The target is vitamin K epoxide reductase from Cyanobacteriota.

Target sequence (residues cited without a prefix): MKSTTIIWSLAAVVTALGTVAYAQQQAPIPSGLTSNSLVSQGRNSQISTNSGAAETALAEHLKQRGAKMYGAYWCPYCTRQKELFGRQAFSQITYIECDPRGENGRPDLCRQANVDGFPTWEINGQQYKGMQTLNQLADISGYKGSRNFRSQ

Starting antibody Fv (heavy chain H:, light chain L:, each numbered sequentially): VH: EVQLVQSGAEVKKPGASVKVSCKASGYTFTSYPIHWVRQAPGQGLEWIGYIIIMLDTITYRRKFQGRVTMTADTSTSTVYMELSSLRSEDTAVYYCARSVLRWYGFLGLDYWGQGTLVTVSS VL: DVQVTQSPSSLSASVGDRVTITCRSSQSVRNFFGKDFLSWYLHKPGKAPQLLIYEGSKRASGVPDRFSGSGSGTDFTLTISSLQPEDFATYYCQQVRGPTFTFGQGTKVEIK

Predicted structure:
Amino acid sequence: MKSTTIIWSLAAVVTALGTVAYAQQQAPIPSGLTSNSLVSQGRNSQISTNSGAAETALAEHLKQRGAKMYGAYWCPYCTRQKELFGRQAFSQITYIECDPRGENGRPDLCRQANVDGFPTWEINGQQYKGMQTLNQLADISGYKGSRNFRSQ
Amino acid sequence: EVQLVQSGAEVKKPGASVKVSCKASGYTFTSYPIHWVRQAPGQGLEWIGYIIIMLDTITYRRKFQGRVTMTADTSTSTVYMELSSLRSEDTAVYYCARSVLRWYGFLGLDYWGQGTLVTVSS
Amino acid sequence: DVQVTQSPSSLSASVGDRVTITCRSSQSVRNFFGKDFLSWYLHKPGKAPQLLIYEGSKRASGVPDRFSGSGSGTDFTLTISSLQPEDFATYYCQQVRGPTFTFGQGTKVEIK
Repeated sequence: MKSTTIIWSLAAVVTALGTVAYAQQQAPIPSGLTSNSLVSQGRNSQISTNSGAAETALAEHLKQRGAKMYGAYWCPYCTRQKELFGRQAFSQITYIECDPRGENGRPDLCRQANVDGFPTWEINGQQYKGMQTLNQLADISGYKGSRNFRSQ
Repeated sequence: EVQLVQSGAEVKKPGASVKVSCKASGYTFTSYPIHWVRQAPGQGLEWIGYIIIMLDTITYRRKFQGRVTMTADTSTSTVYMELSSLRSEDTAVYYCARSVLRWYGFLGLDYWGQGTLVTVSS
Repeated sequence: DVQVTQSPSSLSASVGDRVTITCRSSQSVRNFFGKDFLSWYLHKPGKAPQLLIYEGSKRASGVPDRFSGSGSGTDFTLTISSLQPEDFATYYCQQVRGPTFTFGQGTKVEIK
């Protein structure tokens, strides 16, 4: 088992593993992002960002590979993962809602997959815990297209 | 160690806006949710919303949507809450507070600012 | 919104008494992972609130072991096993399951 279990939200963990790199992503978030359009994240059927060509191509590749994202509508890491793709690209992703109170919730599928944290990606039969950068997903899935992603 | 230090008391007229600051120290500022909570005179605690800077994620209680704006300045480790179109019932002590977000959910509000009294009077 | 109701609204007690406060949520605070997202706080006038209990029953760091939380799902109890002079305060429960959070109305514990 590799570093996928690193608790990136709570601790600075070793960078030798992918989740350590994620936990070290303390990059400044532009304070000028808000035009007050980000006032409610809890409903999450409304992704506020748009997709570029690279995000769309990656999402199509992930769909072709049968990739799945398990998450919950109340989870801020899941919300950020969706926003990294943007509205158009994320519409291609197989998203499984684990909370029975979420839209089209399927806690049975999440339980069968033994999901123990959100988000969890399933790619090529293997699980990856926590939010992943688009470059990480490209590496994991063998994506060979453009990596001109708008944000990371 | 962990500290949240808020700006001083404010007196405002109805219809104005107020911007309260919350300066964090002693931890990795961008990784923890910062919540805003208020208490009006004679009332209980009321949750307003949170911001998570690292995730660019903001959630407001629906009651405050359209009147509240949360922002941050990472260079000073400061979160701001601005409440607009003030009414007399917005008179309250406003607190910022930190929580911890685990992979399985939110924990409680473990560190609190000292509070900022906002008085709205005609 | 999830409603959270405390009982009683106030009580009078003496130092050394055992005190119990109940908290009921209109919806379960248990999430997919089977954990109960309910917190308890102590609040004195002129002071910031202080976290006592999280996840229904876990004591926060530095909180004396006379404070305990119990219950699950929708019904929770805060117990103070032997009330001390510094424990006279208002106590709040809070559901923290998300995406929004809700405080109970509070329970004022007064000296008899």

All structures and binding outcomes here are computed predictions, and none has been tested by experiment.

The first mutant carries H:L55Y in CDR-H2, where the leucine lies against target P76, Y77 and R80. When this mutation is put into the binder, predicted affinity falls sharply, and the starting design remains the current lead. No reliable binding mode is found, so the tyrosine's contacts cannot be assigned. Its larger, more rigid side chain may not fit the space that leucine occupies on this target helix.

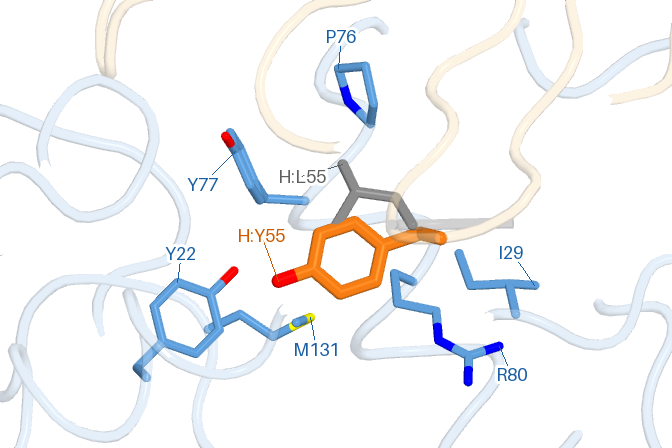
H:L55Y laid onto the earlier pose near target P76, Y77 and R80, with the old side chain in gray, the new one in orange and target residues in blue. Throughout, dashed lines are the polar contacts of just the one model drawn; the text follows the consensus of the predictions, so the two can differ.

H:I52W replaces a CDR-H2 isoleucine that rests on target P76. The model suggests that this leaves affinity far lower than before, and the mutation is dropped. The antibody can no longer be placed on the target with confidence. Plausibly, the bulky indole keeps the loop from closing on the proline ring.

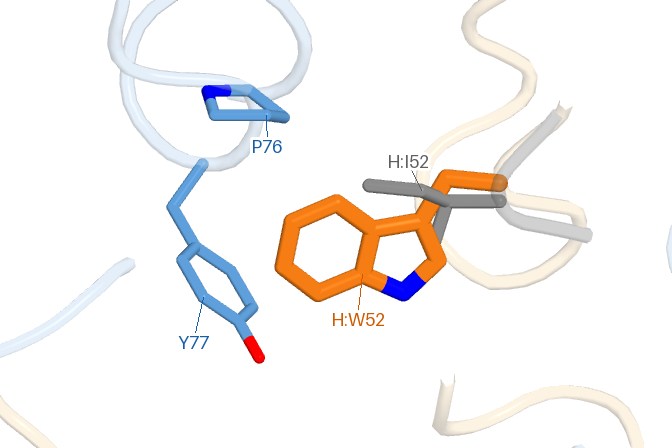
H:I52W laid onto the earlier pose, with target P76 and Y77.

H:I58E alters a CDR-H2 residue that only grazes target L38, V39, S40 and Q41. With this mutation, predicted binding goes down steeply, and the current lead stands. The modelled complex is too uncertain to show new contacts. One possible cost is that a carboxylate becomes partly buried beside an uncharged stretch of the target.

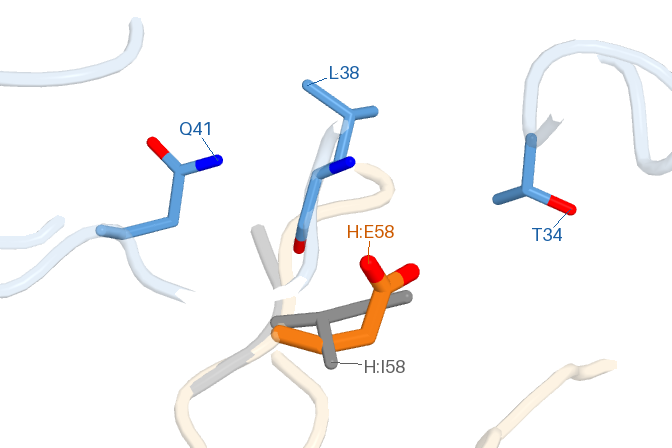
H:I58E laid onto the earlier pose, with target T34, L38 and Q41.

H:T57I changes the neighboring threonine, which contacts target Q41 and P76. The computed binding call is an improvement on the current lead, and the mutation is carried forward. The antibody shifts, and the isoleucine settles against target T79 and R80. It may pack well on the nonpolar parts of these helix residues, but the gain could equally come from the repositioning, so it does not establish a need for hydrophobicity here.

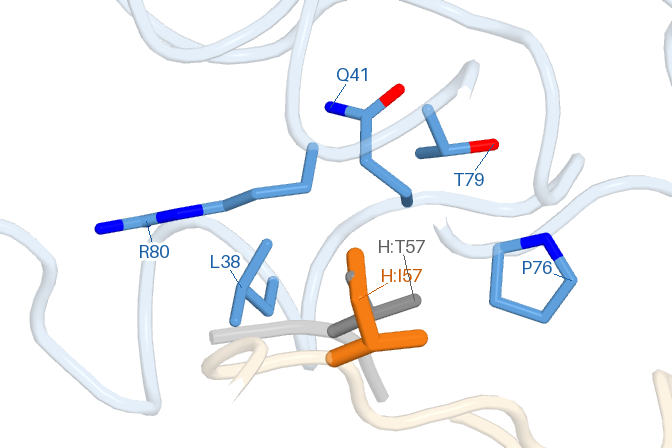
H:T57I with target Q41, P76, T79 and R80.

H:I52Y puts a different aromatic residue in place of the isoleucine on target P76. According to the model, it likely diminishes binding greatly, and it is not kept. In the altered pose, the tyrosine only brushes target Y77, and H:W103 loses its contact with target D116. Together with the tryptophan result, this suggests that the site suits a compact aliphatic side chain and has little room for a large ring.

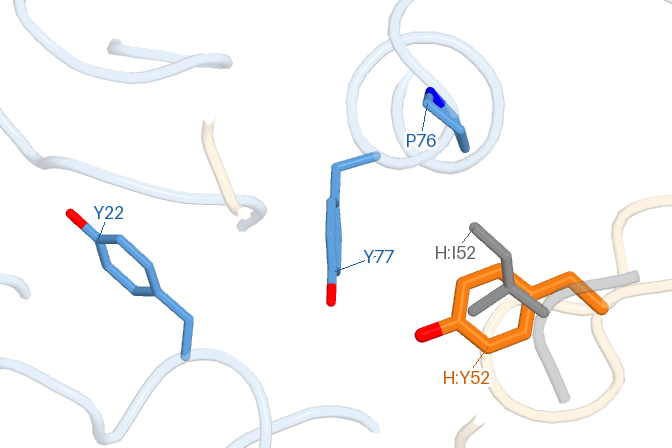
H:I52Y with target Y22, P76 and Y77.

L:R97Y replaces a CDR-L3 arginine that hydrogen bonds to target Y73 and lies against target R101, bringing two positive charges together. When the tyrosine is introduced, predicted affinity rises, and this mutant becomes the current lead. The ring contacts target Y73, W74, D99 and R101, and the residue forms a hydrogen bond to D99. As the pose adjusts, H:M54 reaches target V13, and H:W103 trades target D116 for W8. The likely benefit is that charge repulsion gives way to a neutral ring able both to pack and to hydrogen bond in this aromatic and charged patch.

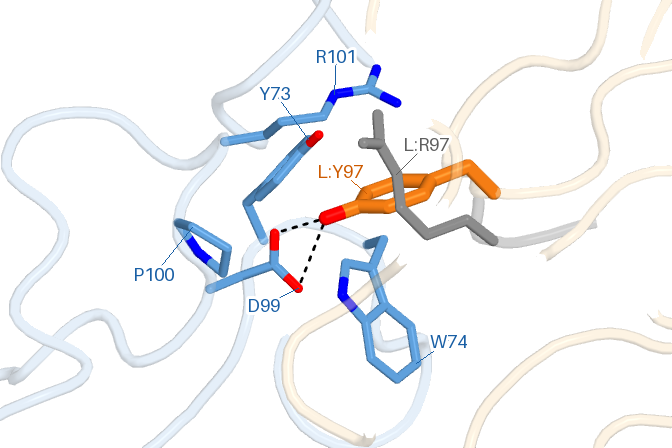
L:R97Y with target Y73, W74, D99 and R101.

H:I53P places proline at a CDR-H2 position with no persistent target contact. The model suggests that affinity stays about where it was, and the current lead is retained. The proline also stays out of steady contact. The pose moves, removing the contacts of H:M54 with target V13 and H:W103 with target W8, along with a backbone hydrogen bond between H:L55 and target R80. These interactions therefore appear to contribute little.

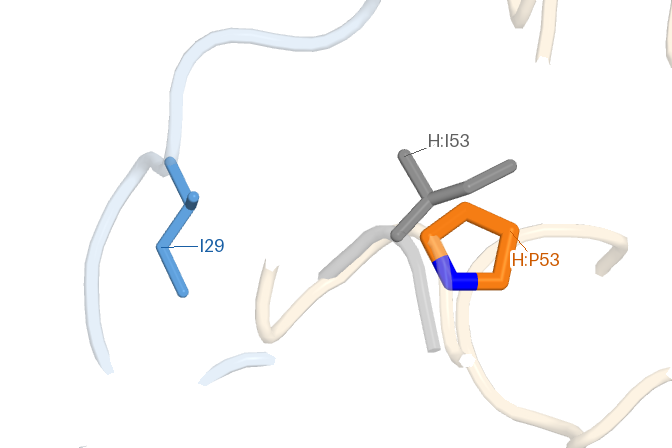
H:I53P with target I29.

L:P99T replaces the CDR-L3 proline that sits against target Y73 and W74. Predicted binding goes down with this mutation, so the proline stays. The threonine keeps W74 but not Y73. The shifted complex also lacks the hydrogen bond from L:Q27 to target R101, the backbone bond between H:L55 and target R80, and the contact of H:W103 with target W8. Proline probably helps by laying its ring against aromatic side chains while restraining the loop.

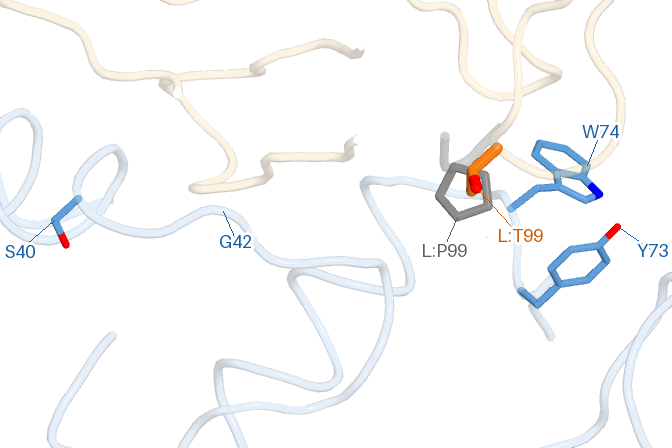
L:P99T with target S40, Y73 and W74.

L:P99M substitutes a longer, nonpolar side chain for the same proline on target Y73 and W74. Binding is predicted to weaken relative to the current lead, and the mutation is set aside. Methionine likewise retains only W74. The antibody moves, H:W103 switches from target W8 to D116, and both L:Q27 and L:S28 lose their hydrogen bonds to target R101. Since neither a polar nor a hydrophobic replacement matches proline, its shape and rigidity seem to be what matter.

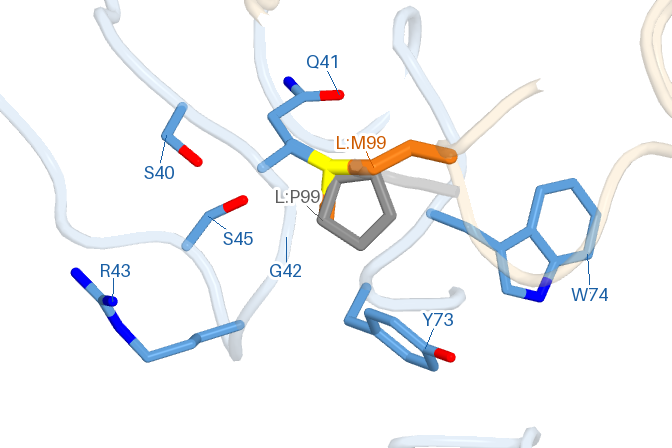
L:P99M with target S40, Q41, Y73 and W74.

L:S28F changes a CDR-L1 serine that makes a backbone hydrogen bond to target R101. From what the model says, it likely diminishes binding by a large margin, and the serine is kept. The backbone bond survives, but the pose changes and the adjacent L:Q27 loses its own bond to R101. H:M54 also leaves target V13, and H:W103 moves from target W8 to D116. The phenyl ring finds nothing to pack against and may disturb the loop, although the contacts do not explain the size of the loss.

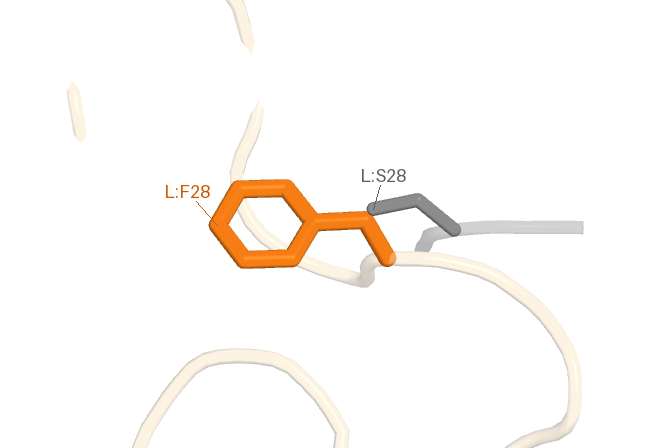
L:S28F, with no target residue near enough to be drawn.

L:S28D puts a negative charge at the same position, whose backbone bonds to the positively charged target R101. When aspartate is placed here, predicted affinity falls, and the current lead is unchanged. No salt bridge appears, and in the shifted pose the aspartate hardly reaches R101. The bond from L:Q27 to R101 is lost again, as are the heavy-chain contacts with target V13 and W8. Both replacements suggest that the small, neutral serine helps this loop meet R101 in a favorable geometry.

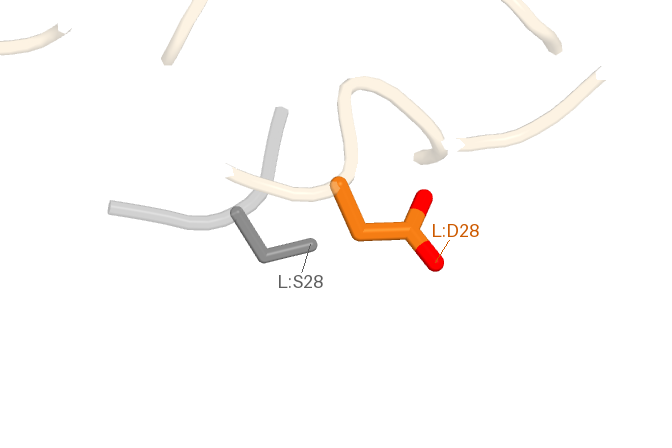
L:S28D, with no target residue within drawing distance.

H:R102M replaces a CDR-H3 arginine that has no stable target contact in the current lead. The model suggests that this leaves affinity roughly as before, and the mutation is not adopted. The methionine makes only glancing contact with target Y22. With a change in pose, H:W103 exchanges target W8 for D116, and H:M54 loses target V13. Neither side chain seems to engage the target enough to matter.

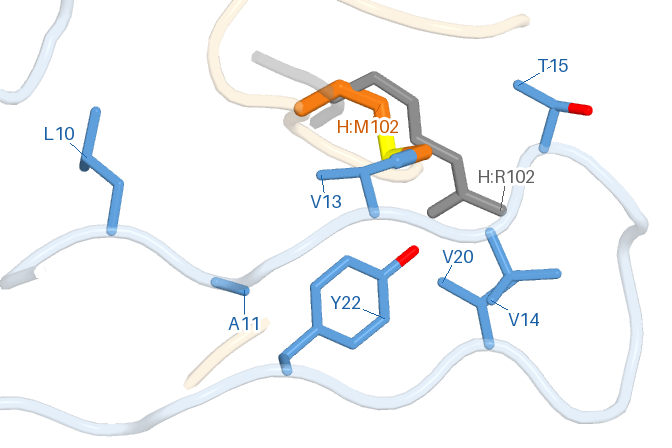
H:R102M with target L10, V13, V14 and Y22.

H:W103R changes the next CDR-H3 residue, a tryptophan that rests on target W8 in the current lead. Predicted binding goes up, and the mutation joins H:T57I and L:R97Y in the lead. The arginine forms a salt bridge with target D116 and hydrogen bonds to T120 and the backbone of G117. It also lies along target G117, K129 and G130, while its main chain hydrogen bonds to that of F118. The new pose brings H:L55 onto target M131, H:D56 onto L33 and H:I57 onto P76, and separates H:M54 from V13. The tryptophan's changing partners hint at a loose fit, whereas arginine probably anchors the loop by offering a complementary charge and several hydrogen bond donors.

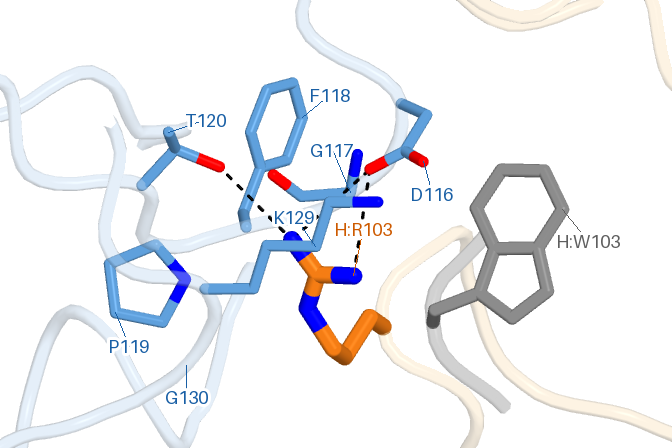
H:W103R with the old binder laid onto the new pose, showing target D116, G117, F118, T120 and K129.

H:M54L alters a CDR-H2 methionine that now lacks a consistent partner on the target. The computed call is essentially unchanged binding, so methionine is retained. The leucine finds no steady partner either. The pose shifts and H:R62 gains contact with target Q41, without evident benefit. Position H:54 probably lies too far toward the edge of the interface for this conservative exchange to count.

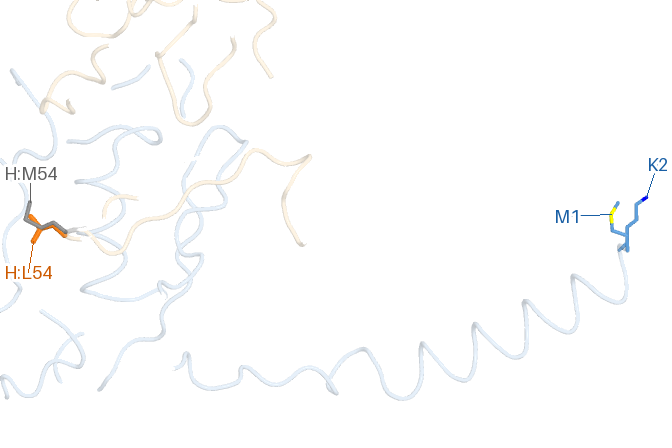
H:M54L with target M1 and K2.

H:I53M revisits the adjacent isoleucine, which still makes no lasting target contact. According to the model, it likely has little effect on binding, and it is not carried forward. The methionine skims target W8, and H:D56 loses target L33 as the antibody moves. That proline and methionine are both tolerated suggests that this side chain contributes little to the interface.

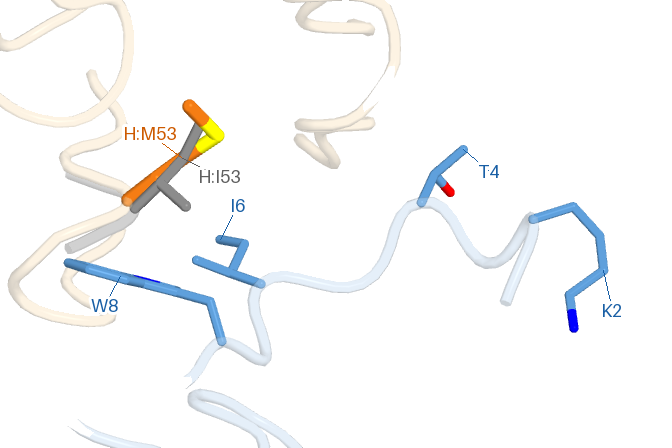
H:I53M with target K2, T4, I6 and W8.

H:I57N replaces the isoleucine introduced earlier, which now lies against target P76 and T79. When asparagine is put in, predicted affinity roughly holds, and the current lead keeps isoleucine. The pose adjusts, leaving only faint contact with both residues. Close hydrophobic packing here thus seems dispensable, at least with H:R103 and L:Y97 present, and the contacts alone do not explain the earlier advantage over threonine.

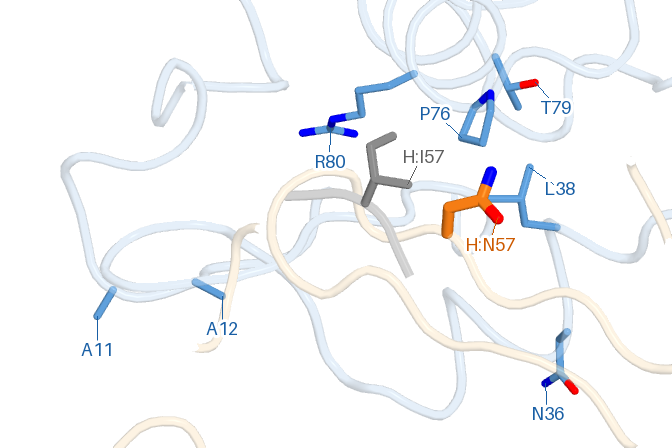
H:I57N with target L38, P76, T79 and R80.

H:Y50A removes the ring of a CDR-H2 tyrosine that only lightly touches target P76. The model suggests that this leaves affinity lower than before, and the tyrosine is kept. The alanine makes no steady target contact, the pose changes, and H:I57 comes away from P76. The tyrosine may act indirectly, supporting the binder residues that surround the proline.

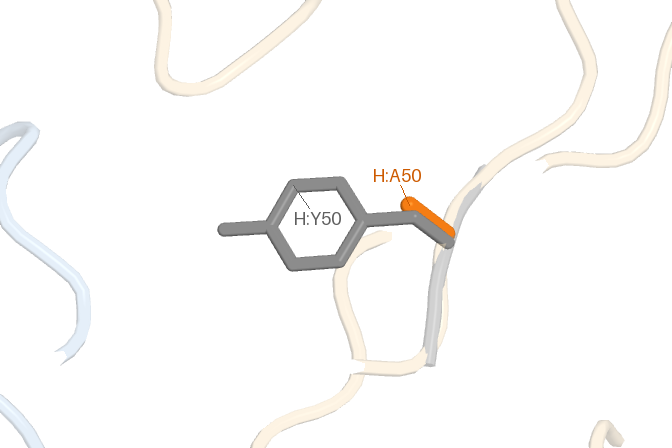
H:Y50A with the old binder laid onto the new pose and no target residue close enough to be drawn.

The best design overall combines H:T57I, L:R97Y and H:W103R. Its predicted binding is far better than that of the starting antibody, and its interface is modelled with confidence.

Final sequence: VH: EVQLVQSGAEVKKPGASVKVSCKASGYTFTSYPIHWVRQAPGQGLEWIGYIIIMLDIITYRRKFQGRVTMTADTSTSTVYMELSSLRSEDTAVYYCARSVLRRYGFLGLDYWGQGTLVTVSS VL: DVQVTQSPSSLSASVGDRVTITCRSSQSVRNFFGKDFLSWYLHKPGKAPQLLIYEGSKRASGVPDRFSGSGSGTDFTLTISSLQPEDFATYYCQQVYGPTFTFGQGTKVEIK

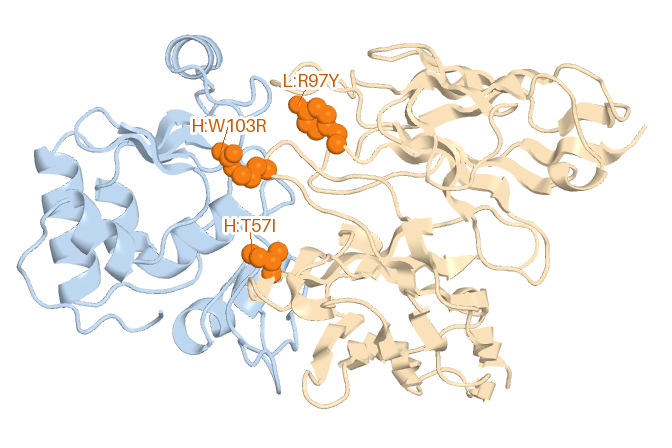
The whole final complex, with the target in pale blue, the binder in pale orange and the side chains changed by H:T57I, L:R97Y and H:W103R as orange spheres.

Against this target, the predictions favor a closely fitted nonpolar surface around P76 and Y77, supplied by H:I52, H:L55, H:L101 and H:F106 and probably supported by H:Y50. Aliphatic side chains are preferred at H:52 and H:55, while H:57 accepts isoleucine or asparagine. Nearby in the final model, H:D56 pairs with target R80, H:I58 contacts L33 and H:T59 hydrogen bonds to S40.

Around this core, the predictions favor arginine at H:103 to engage target D116 and the adjoining backbone, tyrosine at L:97 beside W74, D99 and R101, and proline at L:99 against Y73 and W74. Serine is preferred at L:28, where it and L:Q27 hydrogen bond to target R101. L:F32 and L:F33 provide aromatic packing around target F118, although neither is tested by mutation. The substitutions tried at H:53, H:54 and H:102 make little predicted difference. The predictions argue against large aromatics at H:52 or H:55, glutamate at H:58, truncation of H:Y50, bulk or negative charge at L:28, replacement of L:P99, and a positive charge next to target R101.